The target was a bacterial DUF465 domain-containing protein.

Target sequence: MSGGISVMRKVAATFRTPFQGGPRMADSEPLIERLAAENHEFRKLREEHKKYEEELAGLNTRGFLTTDQQWRVSELKKLKLIAKDRMEAIMRQARAGAHA

Starting minibinder sequence: MSLSLSERIRRILDFLEFKEYIESRLEDLKERAESGSEEDAEELEERYDERMETLEDYFKSTIEFLLKEQ

Structure prediction before any mutation:
Amino acid sequence: MSGGISVMRKVAATFRTPFQGGPRMADSEPLIERLAAENHEFRKLREEHKKYEEELAGLNTRGFLTTDQQWRVSELKKLKLIAKDRMEAIMRQARAGAHA
Amino acid sequence: MSLSLSERIRRILDFLEFKEYIESRLEDLKERAESGSEEDAEELEERYDERMETLEDYFKSTIEFLLKEQ
Repeated sequence: MSGGISVMRKVAATFRTPFQGGPRMADSEPLIERLAAENHEFRKLREEHKKYEEELAGLNTRGFLTTDQQWRVSELKKLKLIAKDRMEAIMRQARAGAHA
Repeated sequence: MSLSLSERIRRILDFLEFKEYIESRLEDLKERAESGSEEDAEELEERYDERMETLEDYFKSTIEFLLKEQ
């Protein structure tokens, strides 16, 4: 029963546009380095994201996790996602400001 | 030691706040994809899927923690 994943792919497919030349996070390294140098909030988010990644990696190297540790993994994924979203929003604003 | 009622309520409220956050982000992603945004459609799709998976995992973990704390 994989209907849920199949539905999600259909919904995601509707997001495609005729033009797809926008930058990806990995392709934006020069902007990332500039923001890390110039924007305090972006620096803080980058540091938090790195801390979450490191803690998550430490938990993933264990062969067995307690229930509390399993919950912590979910919590870290949430926090990492939020930090990534906020960094992406800052990048979008920086790009929009350059075009204004 | 089992979680207090206050702690259980806090965790439920935390989940509901995250759910509202995710719903807002999914709507934003949908609008960006439909408006002819400069962003890569495949990347927007990946972000959408990641958010759905993270919310589902967080819901399951919240329920499991509340039901099996002891």

All structures and effects described here were predicted by computation, and none came from a binding measurement.

The F18L variant was predicted to bind far more weakly than the starting design and was discarded. In binder helix 1, F18 had rested against target K78 and I82, whereas leucine kept only K78 and the binder shifted on the target. The smaller side chain probably could not span the nonpolar surface formed by the lysine stem and the isoleucine.

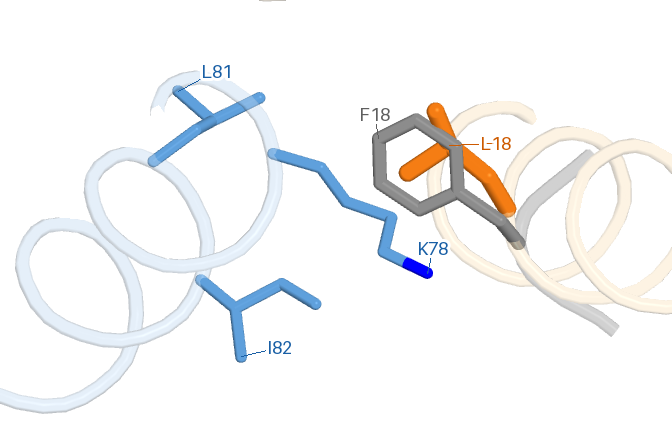
F18L is shown with the old side chain in gray, the new one in orange, and target K78, L81 and I82 in blue. Here and below, any dashes link polar atoms that lie close in one sampled model; the text counts only contacts that most of the models share.

R11K left predicted binding about the same and was not retained. The pose moved, but lysine at this helix 1 position lay against target W71 as arginine had, suggesting that either long, positive side chain could accompany the indole ring.

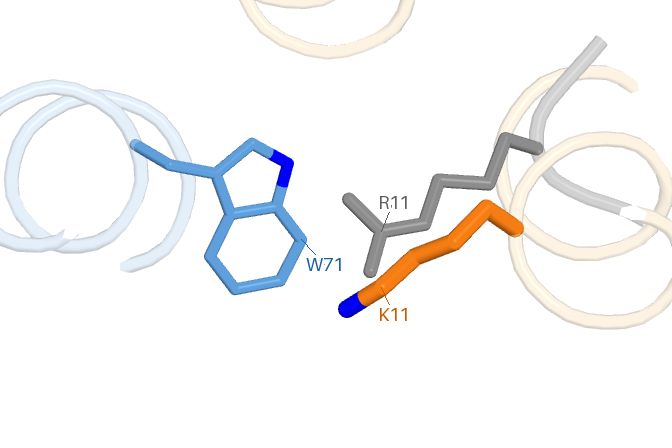
R11K is shown beside target W71.

With F65L, the binder was predicted to bind more tightly, and this variant became the best design so far. In binder helix 2, F65 had contacted only target W71, while leucine also reached T67 and D68 in an adjusted pose. Binder Y58 gained packing against W71, binder T62 formed a hydrogen bond to it, and binder K68 paired with target D68. Replacing the rigid ring may have let the helix settle more closely around the tryptophan.

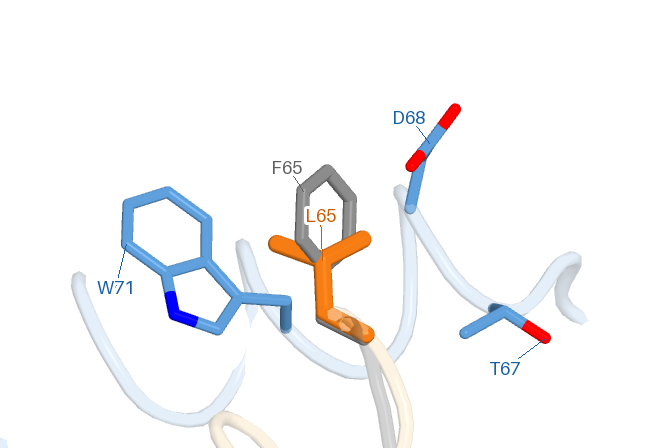
F65L is shown with target T67, D68 and W71, the earlier binder superimposed on the new pose.

Tested again on the design carrying L65, R11K made no appreciable difference to predicted binding. Here lysine only grazed target W71, against which arginine had packed, so this contact seemed to contribute little. R11 was kept.

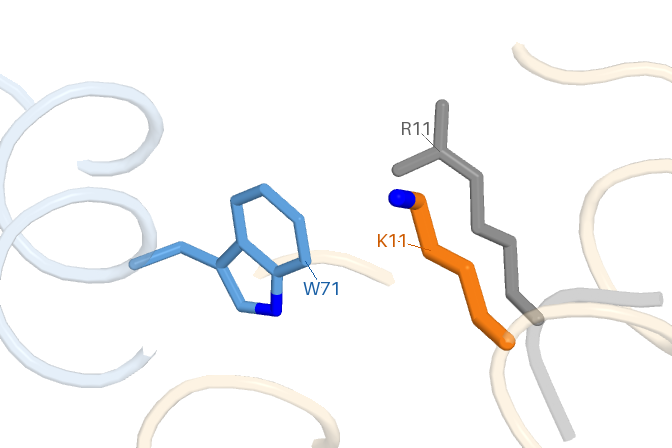
R11K is shown next to target W71.

The E45A variant was predicted to bind about as tightly as the best design so far and was set aside. As the pose changed, this helix 2 position exchanged a salt bridge with target R9 for nonpolar contact with target F15. The two may have offset each other, or neither may have mattered much.

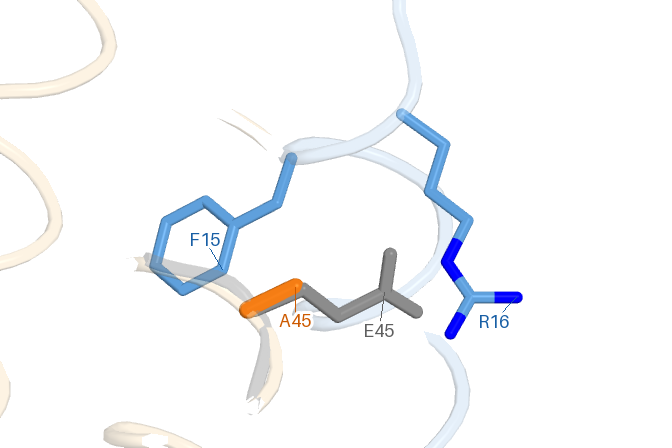
E45A is shown with target F15 and R16, the earlier binder superimposed on the new pose.

M52I yielded a variant predicted to bind more tightly, and it was carried forward with F65L. The methionine in helix 2 had lacked a consistent partner, whereas isoleucine sat against target M8 and R9. The binder also repositioned, bringing its L26, D40 and E45 against target M8, R24 and F15, respectively. The branched, less flexible side chain plausibly offered a firmer hydrophobic surface to the target's N-terminal region.

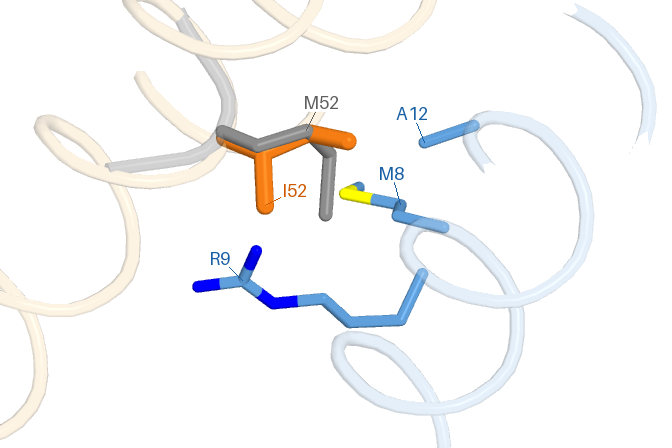
M52I is shown with target M8, R9 and A12, the earlier binder superimposed on the new pose.

After the T62Y substitution, the binder was predicted to bind far more weakly, so threonine stayed. T62 in helix 2 had only brushed target W71 in the best design so far, and tyrosine packed against it. Elsewhere, binder F18 lost target I82, binder E45 lost target F15, and the salt bridge to target R92 passed from binder D28 to E39. The bulky ring may have made its local contact at the expense of the fit along the rest of the interface.

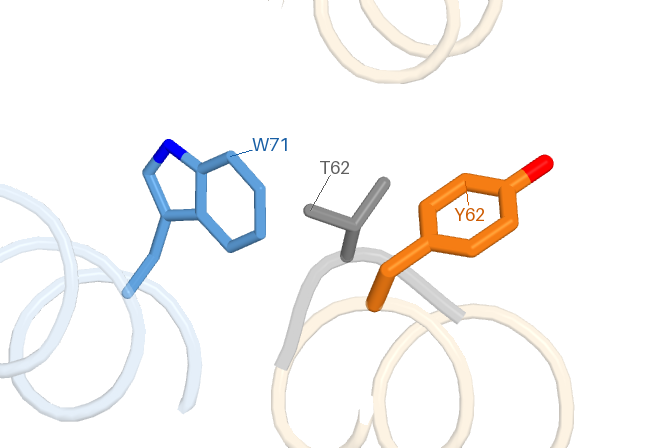
T62Y is shown beside target W71.

The F18D variant was predicted to bind far more weakly and was dropped. Phenylalanine had covered target K78 and I82, but with aspartate the binder could not be placed reliably, leaving no new contacts to interpret. Together with F18L, this suggested that the site needed a large nonpolar face, which a negative charge near K78 could not replace.

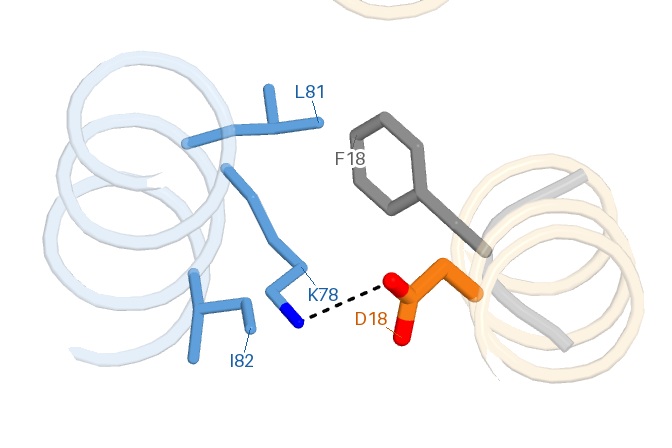
F18D is shown with target K78, L81 and I82.

Predicted binding was essentially unchanged by Y48W, which was not adopted. The tyrosine in helix 2 had lain against target V11, A12 and F15, while tryptophan found no lasting partner, and binder D28 and R32 lost contact with target R92. The contacts did not explain why these losses were tolerated.

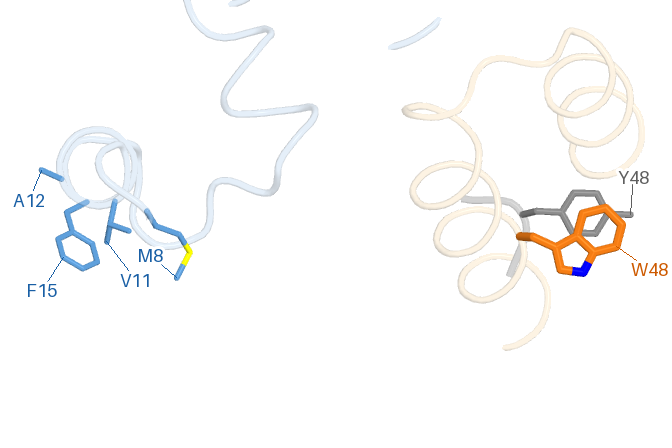
Y48W is shown with target M8, V11, A12 and F15.

With E38F, the binder was predicted to bind about as well as before, and glutamate was kept. E38 in helix 2 had made only glancing contact with target P23, and phenylalanine formed no stable contact. The pose shifted, with some loss of contact at target M8 and R92, but the position appeared too peripheral for a hydrophobic ring to help.

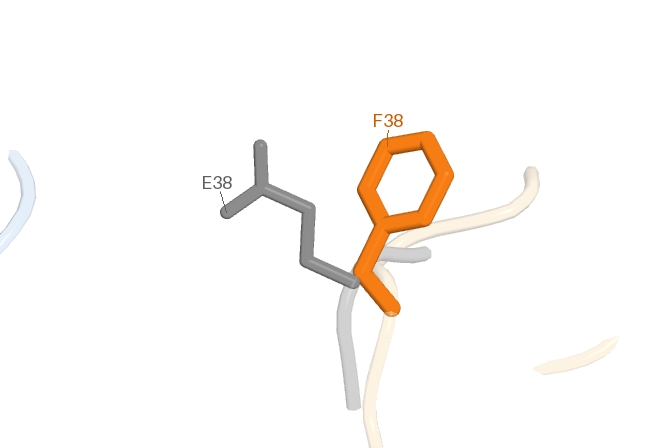
E38F is shown with the earlier binder superimposed on the new pose and no target residue near enough to draw.

Q70D had little effect on predicted binding and was not retained. Neither residue at the binder's C-terminus engaged the target consistently. Binder D28, D40 and E45 lost their contacts with target R92, R24 and F15, respectively, which suggested that these interactions were dispensable.

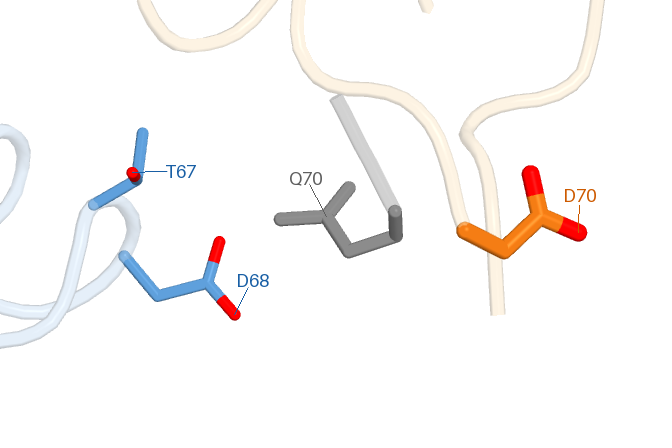
Q70D is shown with target T67 and D68.

The R51H variant was predicted to bind more tightly and became the best design so far, with L65 and I52 still in place. Arginine in helix 2 had packed against target L81 and formed salt bridges with target D85 and E88. Histidine preserved the L81 contact and made a hydrogen bond to D85, while binder F59 lost contact with target M1. A compact polar ring may have suited this boundary between nonpolar and acidic surface better than a long, flexible cation, even without the salt bridges.

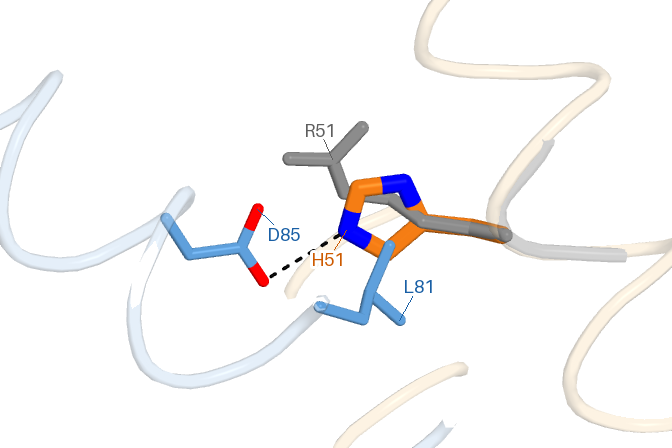
R51H is shown with target L81 and D85, the earlier binder superimposed on the new pose.

E43A left predicted binding at about the same level and was not carried forward. Alanine in helix 2 still touched target R24 but could not form the glutamate's salt bridge. Neighboring binder residues E42 and E46 also paired with R24 and may have made that bridge redundant.

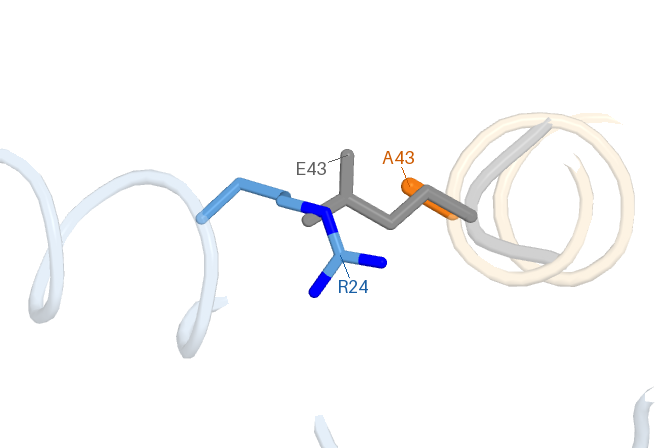
E43A is shown with target R24, the earlier binder superimposed on the new pose.

Reversing the same charge with E43R gave a variant predicted to bind much like the best design so far, so E43 remained. Arginine gave up target R24 and formed a salt bridge with target E88. With partners of both signs within reach, the position apparently accommodated either charge.

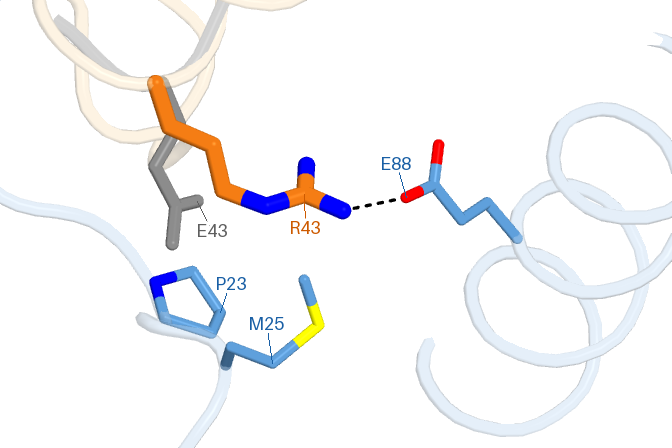
E43R is shown with target P23, M25 and E88, the earlier binder superimposed on the new pose.

R25E produced no clear change in predicted binding and was set aside. Arginine in helix 1 had sat near the positive target R92, and glutamate lay near the negative target D85. One repulsion had probably been traded for another.

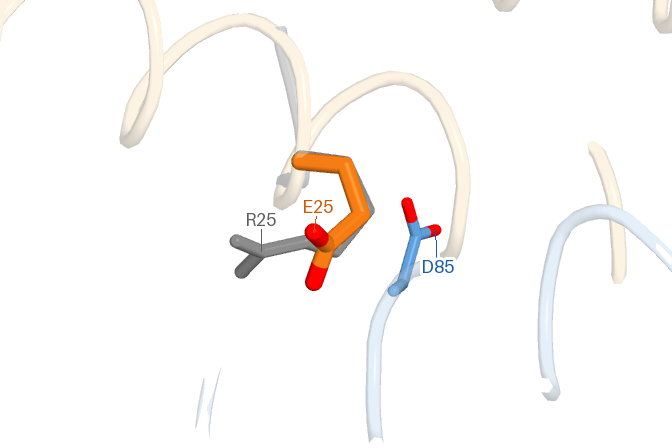
R25E is shown with target D85, the earlier binder superimposed on the new pose.

The E42K variant was predicted to bind with similar strength and was not kept. The substitution in helix 2 removed a salt bridge to target R24 without supplying another steady contact, and binder E43 no longer packed against that arginine. As with E43A, an individual ion pair at R24 seemed to matter little.

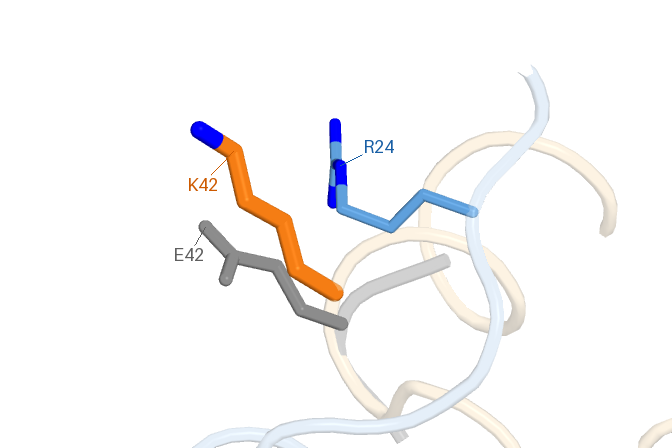
E42K is shown with target R24, the earlier binder superimposed on the new pose.

With E50D, predicted binding stayed about level, and glutamate was retained. E50 in helix 2 had rested on target L81 and paired with target K84, whereas the shorter aspartate scarcely reached L81 and lost the salt bridge. New contacts from binder F15 and F59 to target M1 may have compensated.

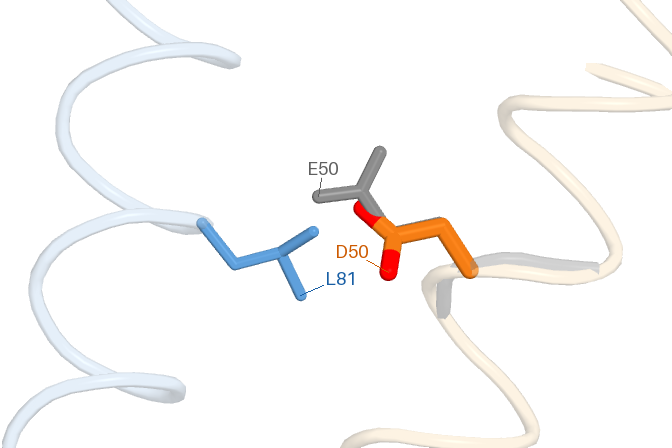
E50D is shown with target L81, the earlier binder superimposed on the new pose.

The best design overall combined R51H, M52I and F65L. It was predicted to bind far more tightly than the starting design, and its interface was modelled with confidence.

Final sequence: MSLSLSERIRRILDFLEFKEYIESRLEDLKERAESGSEEDAEELEERYDEHIETLEDYFKSTIELLLKEQ

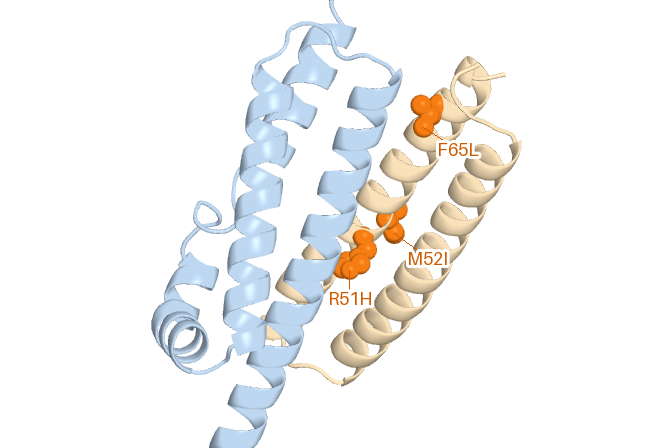
The whole final complex is shown with the target in pale blue, the binder in pale orange, and side chains that differ from the start as orange spheres.

Taken together, the predictions favored a binder that covered the target's helical surface from T67 to E88 with closely fitting side chains. Near its center, they favored a large aromatic residue at binder position 18, against target K78, L81 and I82, and a compact hydrogen-bonding residue such as histidine at position 51, against target L81 and D85. Around target W71, leucine was preferred to phenylalanine at binder position 65, and the small, polar threonine to tyrosine at 62. Isoleucine was favored at 52, although its contacts with the target's N-terminal region were not evident in the final interface, leaving the reason uncertain. Binder D14, Y21, T54, Y58 and S61 contacted the target in both the starting and final designs, but their importance was not tested.

The substitutions to avoid were those that shrank or charged binder F18 or placed a bulky ring at position 62. Altering charged residues at binder positions 11, 25, 42, 43, 45 and 50 made little predicted difference, so the models favored attention to side-chain size and packing over adjustment of individual salt bridges.